# Minibinder mutations against a Staphylococcus PadR regulator

The target is a PadR family transcriptional regulator from Staphylococcus.

Target sequence: MDSKLERRMFLGFIYIHILHHANEHPIYGSWMMDELRTHGYAMSAGTLYPLLHRMEDESLLVSEKTVVAGKQRKNYTITPFGEKMLEKSHQKLKEIVGEI

Starting binder: MKIKDKLTEEELEYIIDHAAIVKYGGDDEALEELAEFLRKKGINADLSDDELADKIFRLGEFAAELYYKYDESEYEYIDAKILDKMKEIFNQ

Computed backbone of the complex, before any changes:
Amino acid sequence: MDSKLERRMFLGFIYIHILHHANEHPIYGSWMMDELRTHGYAMSAGTLYPLLHRMEDESLLVSEKTVVAGKQRKNYTITPFGEKMLEKSHQKLKEIVGEI
Amino acid sequence: MKIKDKLTEEELEYIIDHAAIVKYGGDDEALEELAEFLRKKGINADLSDDELADKIFRLGEFAAELYYKYDESEYEYIDAKILDKMKEIFNQ
């Protein structure tokens, strides 16, 4: 299977996963990588970390630097626009599931 | 000394992954790990800590270009692209 095709097909689902978890609590890159892996998405740090930044540029997320064990890391939380897009995504998923 | 003679394909991917964590994750631990790796390879022998961090940040910026800008037909050259960017950044 072409990994480029899988990335293209699943990017929307990855966005939804990220928004879902950012809506429940602050998230950071390593935690999100582990969480995506439990759902079968094997993303490298080189793919996921730029994606989180892009989602902040798109106003879906906002970040804050935090200190964990004396080291700085970024935490991401959902924005009001991100919440709106997550709700729209839930409606689209309901439509698809209703047809299959 | 040539960077290509010091680094495997797996090590090139390790480097770009950690640089992405540094740049976009703001992760001090990843910065320390990558800096130590590069020192062991002799790539940054004459660089101050600040100069090395700046170069690592520039590598991290390239990760976004690598995965979100390039045509999928260029996928087979990904390690070569990483190597070329490193040569540019480290002036080798």

All structures here are computed models, and all binding outcomes are predicted from them rather than measured.

## Helices 1 and 3 and the adjoining loops

Round 1 mutates the binder's alanine 64 to glycine in helix 3, where the alanine rests against target Pro50. In silico, the variant's affinity is on par with the starting design, which remains the running best. The model cannot place this variant reliably, so its contacts are unknown, but the methyl group seems to contribute little.

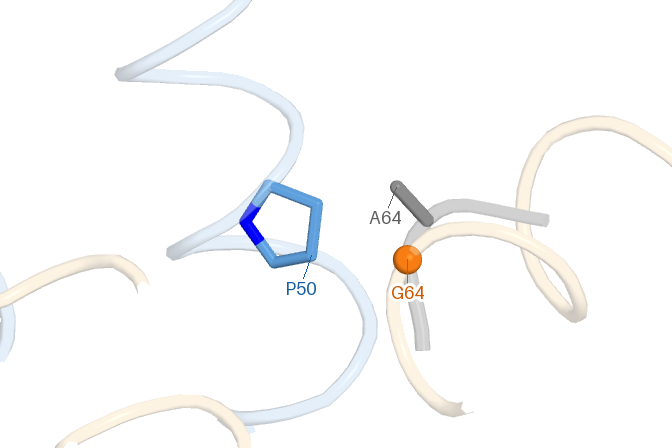
Alanine 64 to glycine beside target Pro50, with the old side chain in gray, the new one in orange and target residues in blue. Dashes in these pictures mark polar contacts in a single prediction; the description keeps to bonds found in a majority of the models.

Round 2 changes aspartate 17 to serine in binder helix 1. The aspartate lies against target Ala45 and hydrogen bonds to the backbone of target Gly46. Modeling suggests that the binder loses affinity. No dependable structure emerges, though serine may be too short to keep that bond.

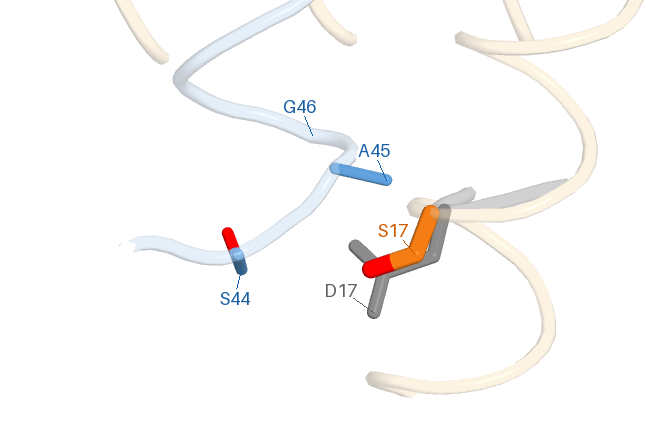
Aspartate 17 to serine, near target Ser44, Ala45 and Gly46.

Round 3 mutates glycine 26 to glutamate in the loop after binder helix 1, where the glycine only grazes target Gln72 and Arg73. The binder bearing this mutation outperforms the running best in the predictions and replaces it. Glu26 forms salt bridges with target Lys65 and Lys74, and its backbone hydrogen bonds to target Gln72. Pairing an acid with these lysines probably explains the gain, although other contacts also shift.

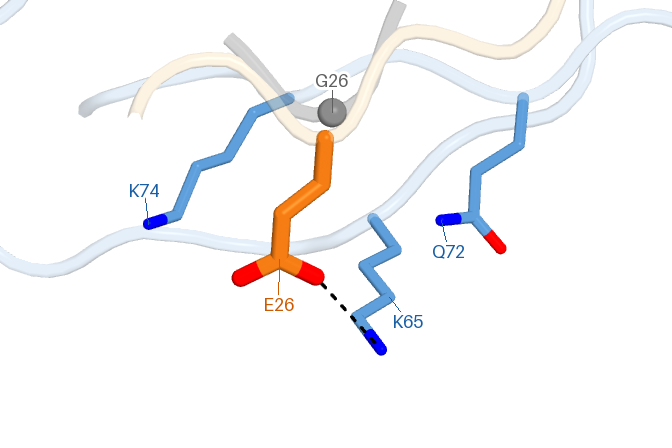
Glycine 26 to glutamate, with target Lys65, Gln72 and Lys74.

Round 4 changes glycine 25 to tryptophan at the end of binder helix 1, where the glycine shares a backbone hydrogen bond with target Lys74. If this mutation goes ahead, the running best is expected to be the better binder by far. The variant has no reliable modelled arrangement. Where two backbones approach so closely, there is probably no room for an indole ring.

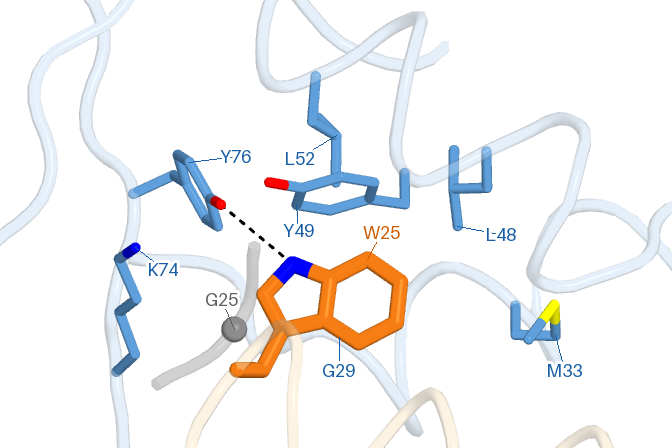
Glycine 25 to tryptophan, with target residues including Tyr49, Lys74 and Tyr76.

Round 5 mutates tyrosine 67 to leucine in binder helix 3, where the tyrosine brushes target Arg7, Gly46 and Thr47. The mutation raises predicted affinity and is carried forward. Leu67 makes only glancing contact with target Arg7 and Gly46, so the contacts do not explain the gain. Leucine's preference for helices may contribute.

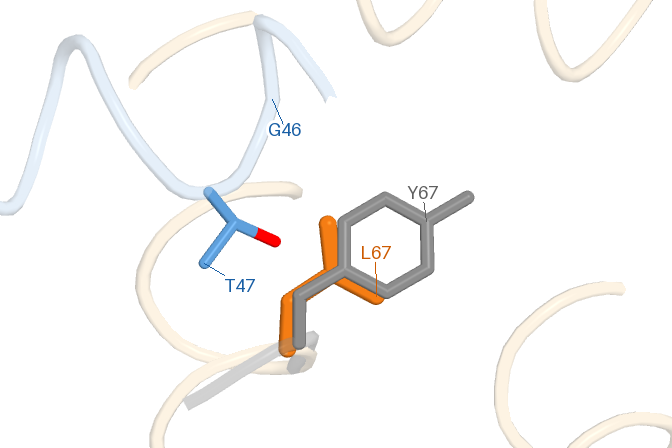
Tyrosine 67 to leucine, beside target Gly46 and Thr47.

Round 6 changes tyrosine 70 to tryptophan in the loop after binder helix 3, where the tyrosine just reaches target Arg7. In silico, affinity declines steeply relative to the running best. Trp70 settles against target Arg7, Leu11, Met43 and Thr47, but binder Asp28 loses its backbone pairing with target Gln72, and binder Ala64 leaves target Pro50. Accommodating the larger ring seems to pull the binder away from more useful contacts.

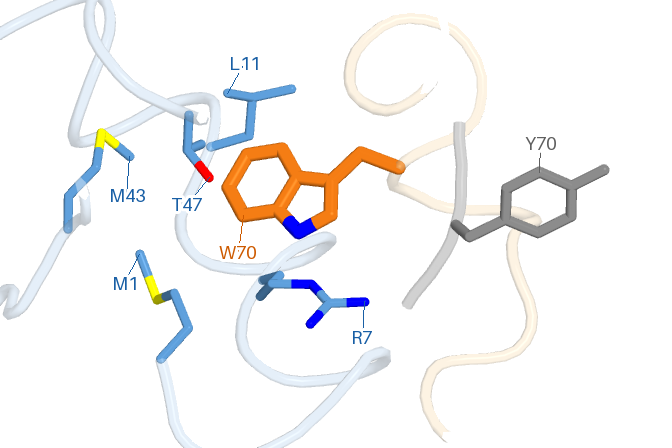
Tyrosine 70 to tryptophan near target Arg7, Leu11, Met43 and Thr47, with the old binder overlaid on the new pose.

Round 7 returns the binder's glutamate 26 to glycine, at the loop position that pairs with target Lys65 and Lys74. Modeling suggests that the binder loses affinity, so Glu26 stays. Glycine again only skims target Gln72 and Arg73, which supports the idea that the salt bridges account for the earlier gain.

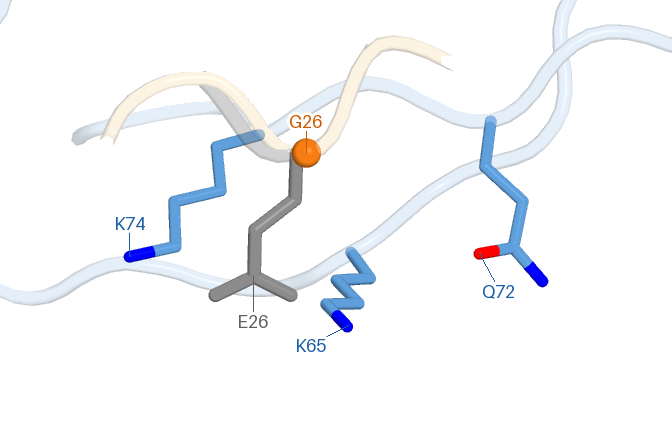
Glutamate 26 to glycine, with target Lys65, Gln72 and Lys74.

## Around target Pro50 and the neighboring strands

Round 8 combines two mutations, tyrosine 24 to phenylalanine in binder helix 1 and tyrosine 75 to lysine in helix 4. Tyr24 nestles against target Tyr49, Pro50 and His53, while Tyr75 has no lasting contact with the target. The binder bearing both is predicted to outperform the running best, and both are kept. Phe24 retains the ring contacts and its backbone hydrogen bonds to target Lys74, while Lys75 still makes no steady contact. Binder Asp71 also gains a hydrogen bond to the backbone of target Lys4. The hydroxyl at position 24 looks dispensable, but neither mutation can be credited alone.

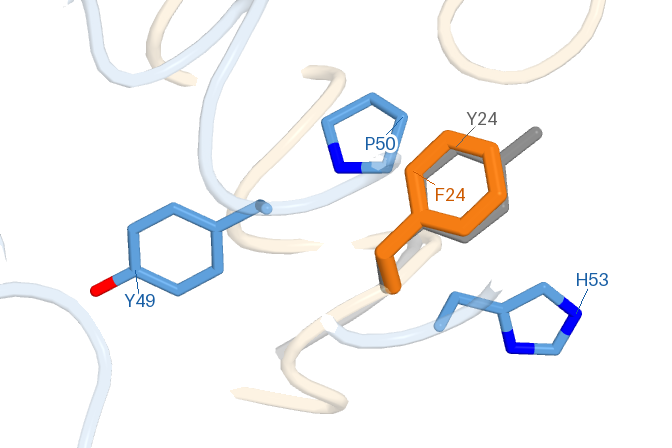
Tyrosine 24 to phenylalanine, beside target Tyr49, Pro50 and His53.

Round 9 mutates aspartate 27 to histidine in the loop after binder helix 1, where the aspartate lightly touches target Gln72 and Arg73. If this mutation goes ahead, the running best is expected to be roughly matched, so it is not adopted. His27 grazes target Gln72. Binder Glu26 gains contacts along target residues 72 to 74 but gives up its salt bridge to target Lys65, and binder Gly25 loses its backbone bond. These shifts may cancel out.

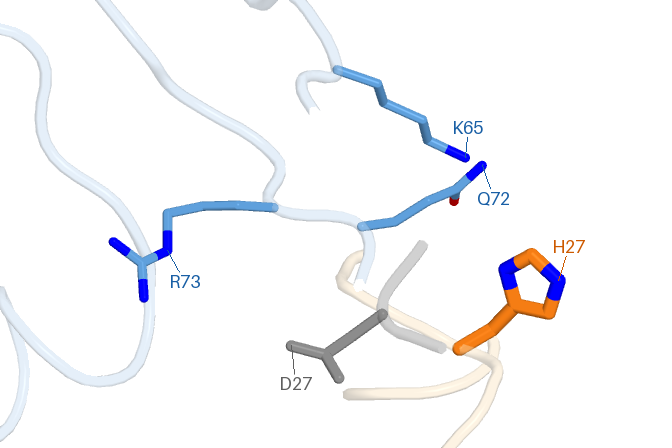
Aspartate 27 to histidine, near target Lys65, Gln72 and Arg73.

Round 10 changes tyrosine 68 to glutamine in binder helix 3, where the tyrosine leans on target Arg54. The mutation lowers predicted affinity. Gln68 has only faint contact with target His53 and Asp57, and binder Ala20 and Ala64 come away from target Gly46 and Pro50, respectively. A new salt bridge between binder Glu72 and target Arg7 apparently cannot compensate. The ring likely offers the arginine at target position 54 a broad surface that glutamine lacks.

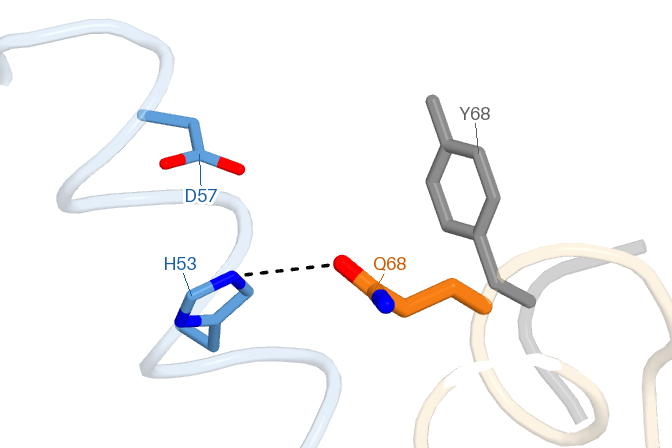
Tyrosine 68 to glutamine near target His53 and Asp57, with the old binder overlaid on the new pose.

Round 11 mutates alanine 64 to isoleucine, where binder helix 3 meets target Pro50. In silico, affinity falls far below that of the running best. There is no trustworthy structure to inspect, but a branched side chain may hold the two surfaces apart where a methyl group fits.

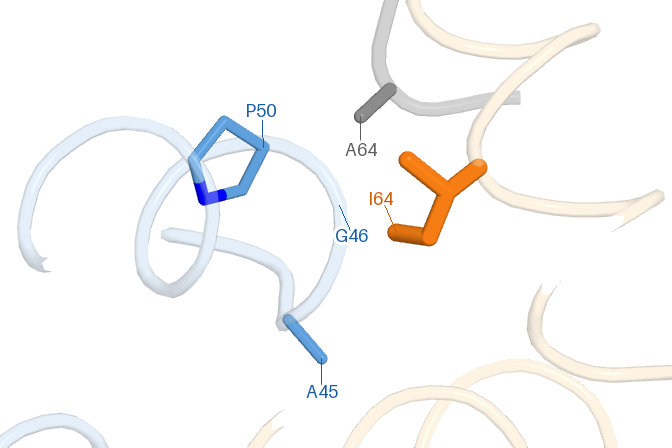
Alanine 64 to isoleucine, with target Ala45, Gly46 and Pro50.

## The end of helix 3 and its loop

Round 12 changes glutamate 72 to proline in the binder loop, where the glutamate lies against target Met1. Modeling suggests a large loss of affinity. Pro72 contacts target Thr47 instead, and binder Tyr68 picks up target His53 and Asp57, while binder Ala20 and Ala64 lose their packing. Proline restricts the backbone, which may reshape the loop and shift the whole binder.

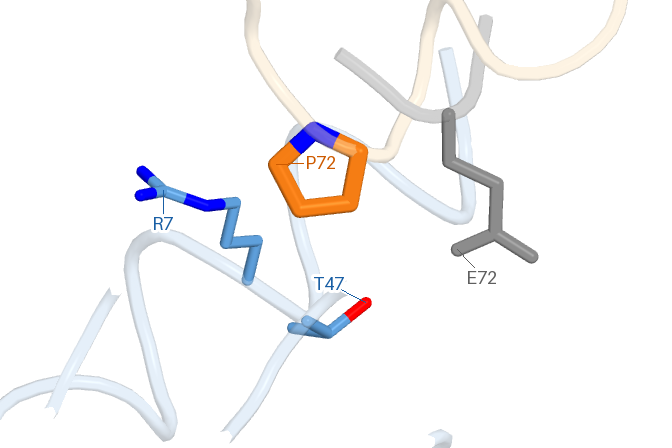
Glutamate 72 to proline near target Arg7 and Thr47, with the old binder overlaid on the new pose.

Round 13 mutates aspartate 71 to lysine in the same loop. The aspartate touches target Lys4 and hydrogen bonds to its backbone. The binder bearing this mutation underperforms the running best in the predictions. Lys71 finds no stable partner, probably because its side chain cannot accept that hydrogen bond and carries the same charge as the target's lysine.

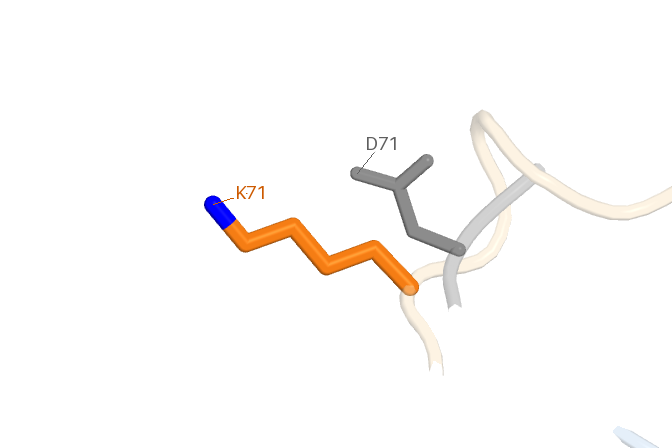
Aspartate 71 to lysine, with the old binder overlaid on the new pose.

Round 14 changes tyrosine 68 to glutamate, again at the binder's helix 3 contact with target Arg54. If this mutation goes ahead, the running best is predicted to be much the better binder. Glu68 hydrogen bonds to target His53 but sits close to the negative charge of target Asp57, and binder Ala20 and Ala64 lose their contacts. Repulsion, added to the loss of the ring, could explain why glutamate fares worse than glutamine.

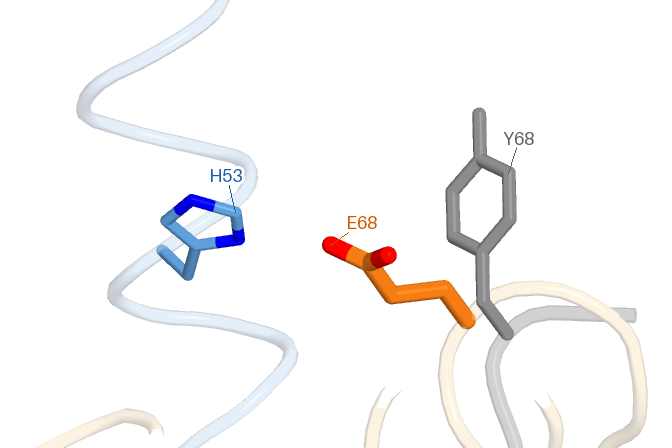
Tyrosine 68 to glutamate beside target His53, with the old binder overlaid on the new pose.

## Helix 2 and the target strand

Round 15 mutates glutamate 29 to glutamine in binder helix 2, where the glutamate has only marginal contact with target Lys71. The mutation leaves predicted affinity about unchanged, and the running best stands. Gln29 lies against that lysine and hydrogen bonds to it, perhaps just making up for the lost charge attraction.

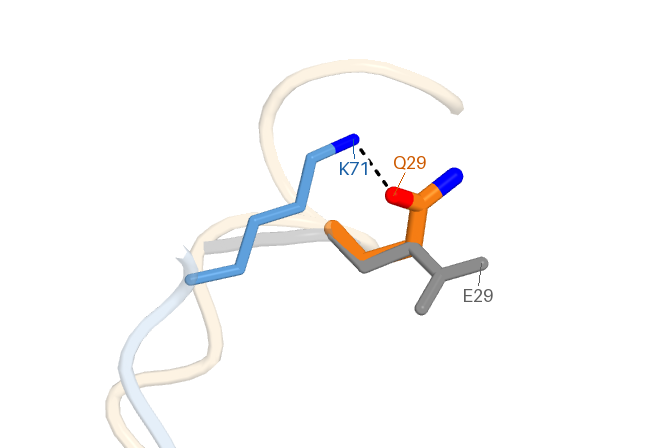
Glutamate 29 to glutamine, beside target Lys71.

Round 16 changes glutamate 26 to glutamine in the binder loop and aspartate 28 to tyrosine in helix 2. Glu26 pairs with target Lys65 and Lys74, while Asp28 touches target Lys71 and Gln72 and bonds to the latter's backbone through both its own backbone and its side chain. In silico, affinity declines sharply relative to the running best. Gln26 hydrogen bonds to target Lys65 but forms no salt bridges. Tyr28 keeps the backbone pairing but loses the side-chain bond. Removing acids from this basic surface is a likely cause, though the cost cannot be divided between the mutations.

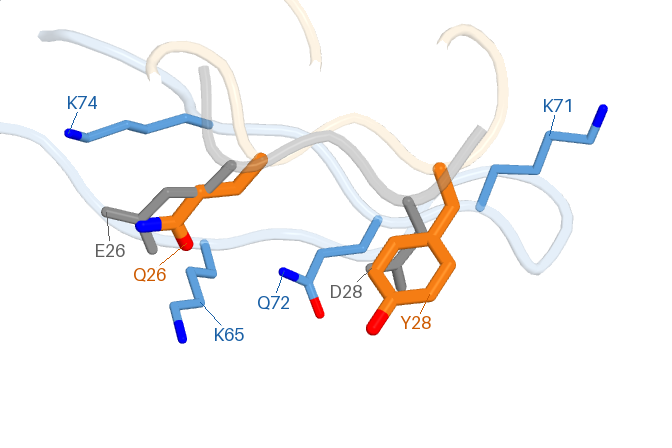
Glutamate 26 to glutamine and aspartate 28 to tyrosine, with target Lys65, Lys71, Gln72 and Lys74.

## Positions facing target Pro50 and residues 72 to 74

Round 17 mutates glycine 25 to tyrosine, where the backbone of binder helix 1 bonds to that of target Lys74. Modeling suggests that the binder loses much of its affinity. As with tryptophan, no convincing placement is found. The ring may be too bulky, or the helix end may need a backbone turn that glycine adopts most easily.

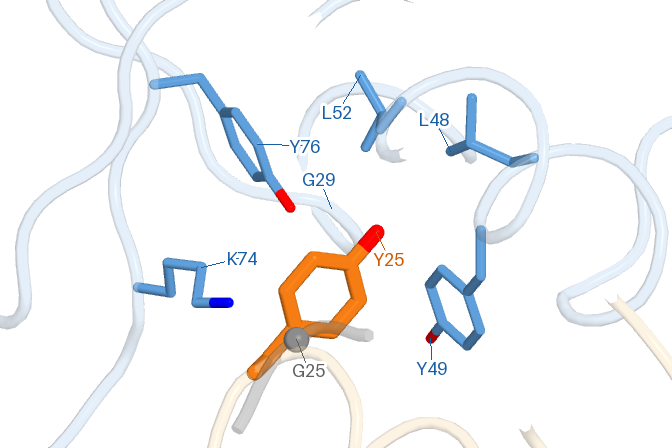
Glycine 25 to tyrosine, with target residues including Tyr49, Lys74 and Tyr76.

Round 18 changes alanine 64 to tyrosine at the binder's helix 3 contact with target Pro50. The binder bearing it is predicted to underperform the running best by a wide margin. Tyr64 instead touches and hydrogen bonds to target His53, while binder Ala20 parts from target Gly46 and binder Asp71 from target Lys4. Together with the glycine and isoleucine results, this suggests that the site has room only for a small residue.

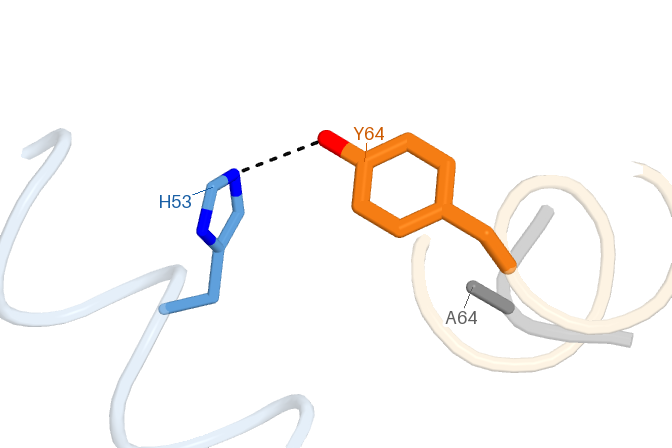
Alanine 64 to tyrosine beside target His53, with the old binder overlaid on the new pose.

Round 19 mutates aspartate 27 to threonine, at the binder loop position that skims target Gln72 and Arg73. If this mutation goes ahead, the running best is expected to remain the far stronger binder. Thr27 hardly engages the target, and binder Gly25 and Glu26 lose their backbone bonds to target Lys74 and Gln72. Histidine loses those same bonds without penalty, so they cannot be the whole explanation. Branched threonine may distort the loop in a way that denies Glu26 its compensating contacts.

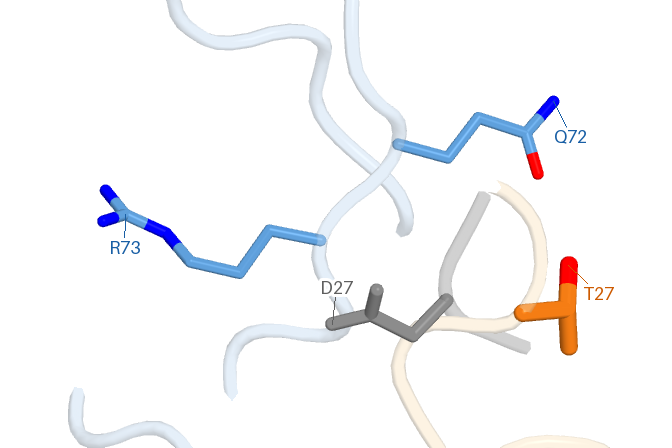
Aspartate 27 to threonine, near target Gln72 and Arg73.

## The whole interface

The best design overall is the one from round 8. It carries tyrosine 24 to phenylalanine, glycine 26 to glutamate, tyrosine 67 to leucine and tyrosine 75 to lysine. It is predicted to bind far better than the starting design, and its interface is modelled with confidence.

Final binder: MKIKDKLTEEELEYIIDHAAIVKFGEDDEALEELAEFLRKKGINADLSDDELADKIFRLGEFAAELLYKYDESEKEYIDAKILDKMKEIFNQ

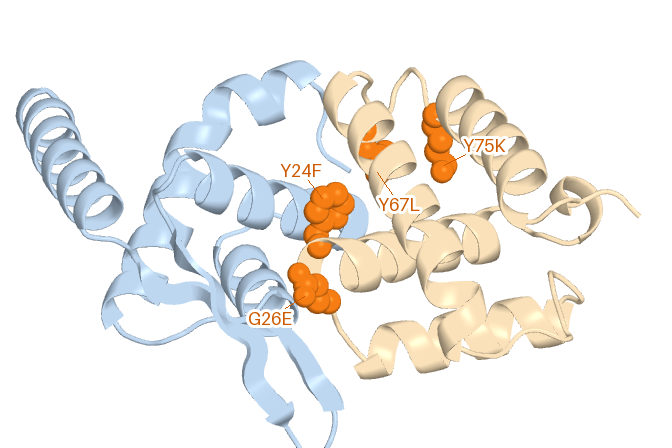
The final complex, with the target in pale blue, the binder in pale orange and side chains that differ from the start as orange spheres.

Along the target's basic strands, the predictions favor acidic side chains and close backbone pairing. Binder Glu26 bridges target Lys65 and Lys74, binder Asp28 bonds to target Gln72, and binder Glu32, never varied here, pairs with target Lys71. Glycine at binder position 25 appears to let the backbones meet.

Across the target's helical surface, they favor aromatic rings at binder positions 24 and 68, a small residue at 64 and leucine over tyrosine at 67. Aspartates at binder positions 17 and 71 suit the backbone of target Gly46 and Lys4, respectively.

The predictions argue against bulk at binder positions 25 and 64, threonine at 27, an acid at 68, tryptophan at 70, lysine at 71 and proline at 72. Several of these make new contacts while established ones disappear, so a local gain is best judged by what happens to the rest of the interface.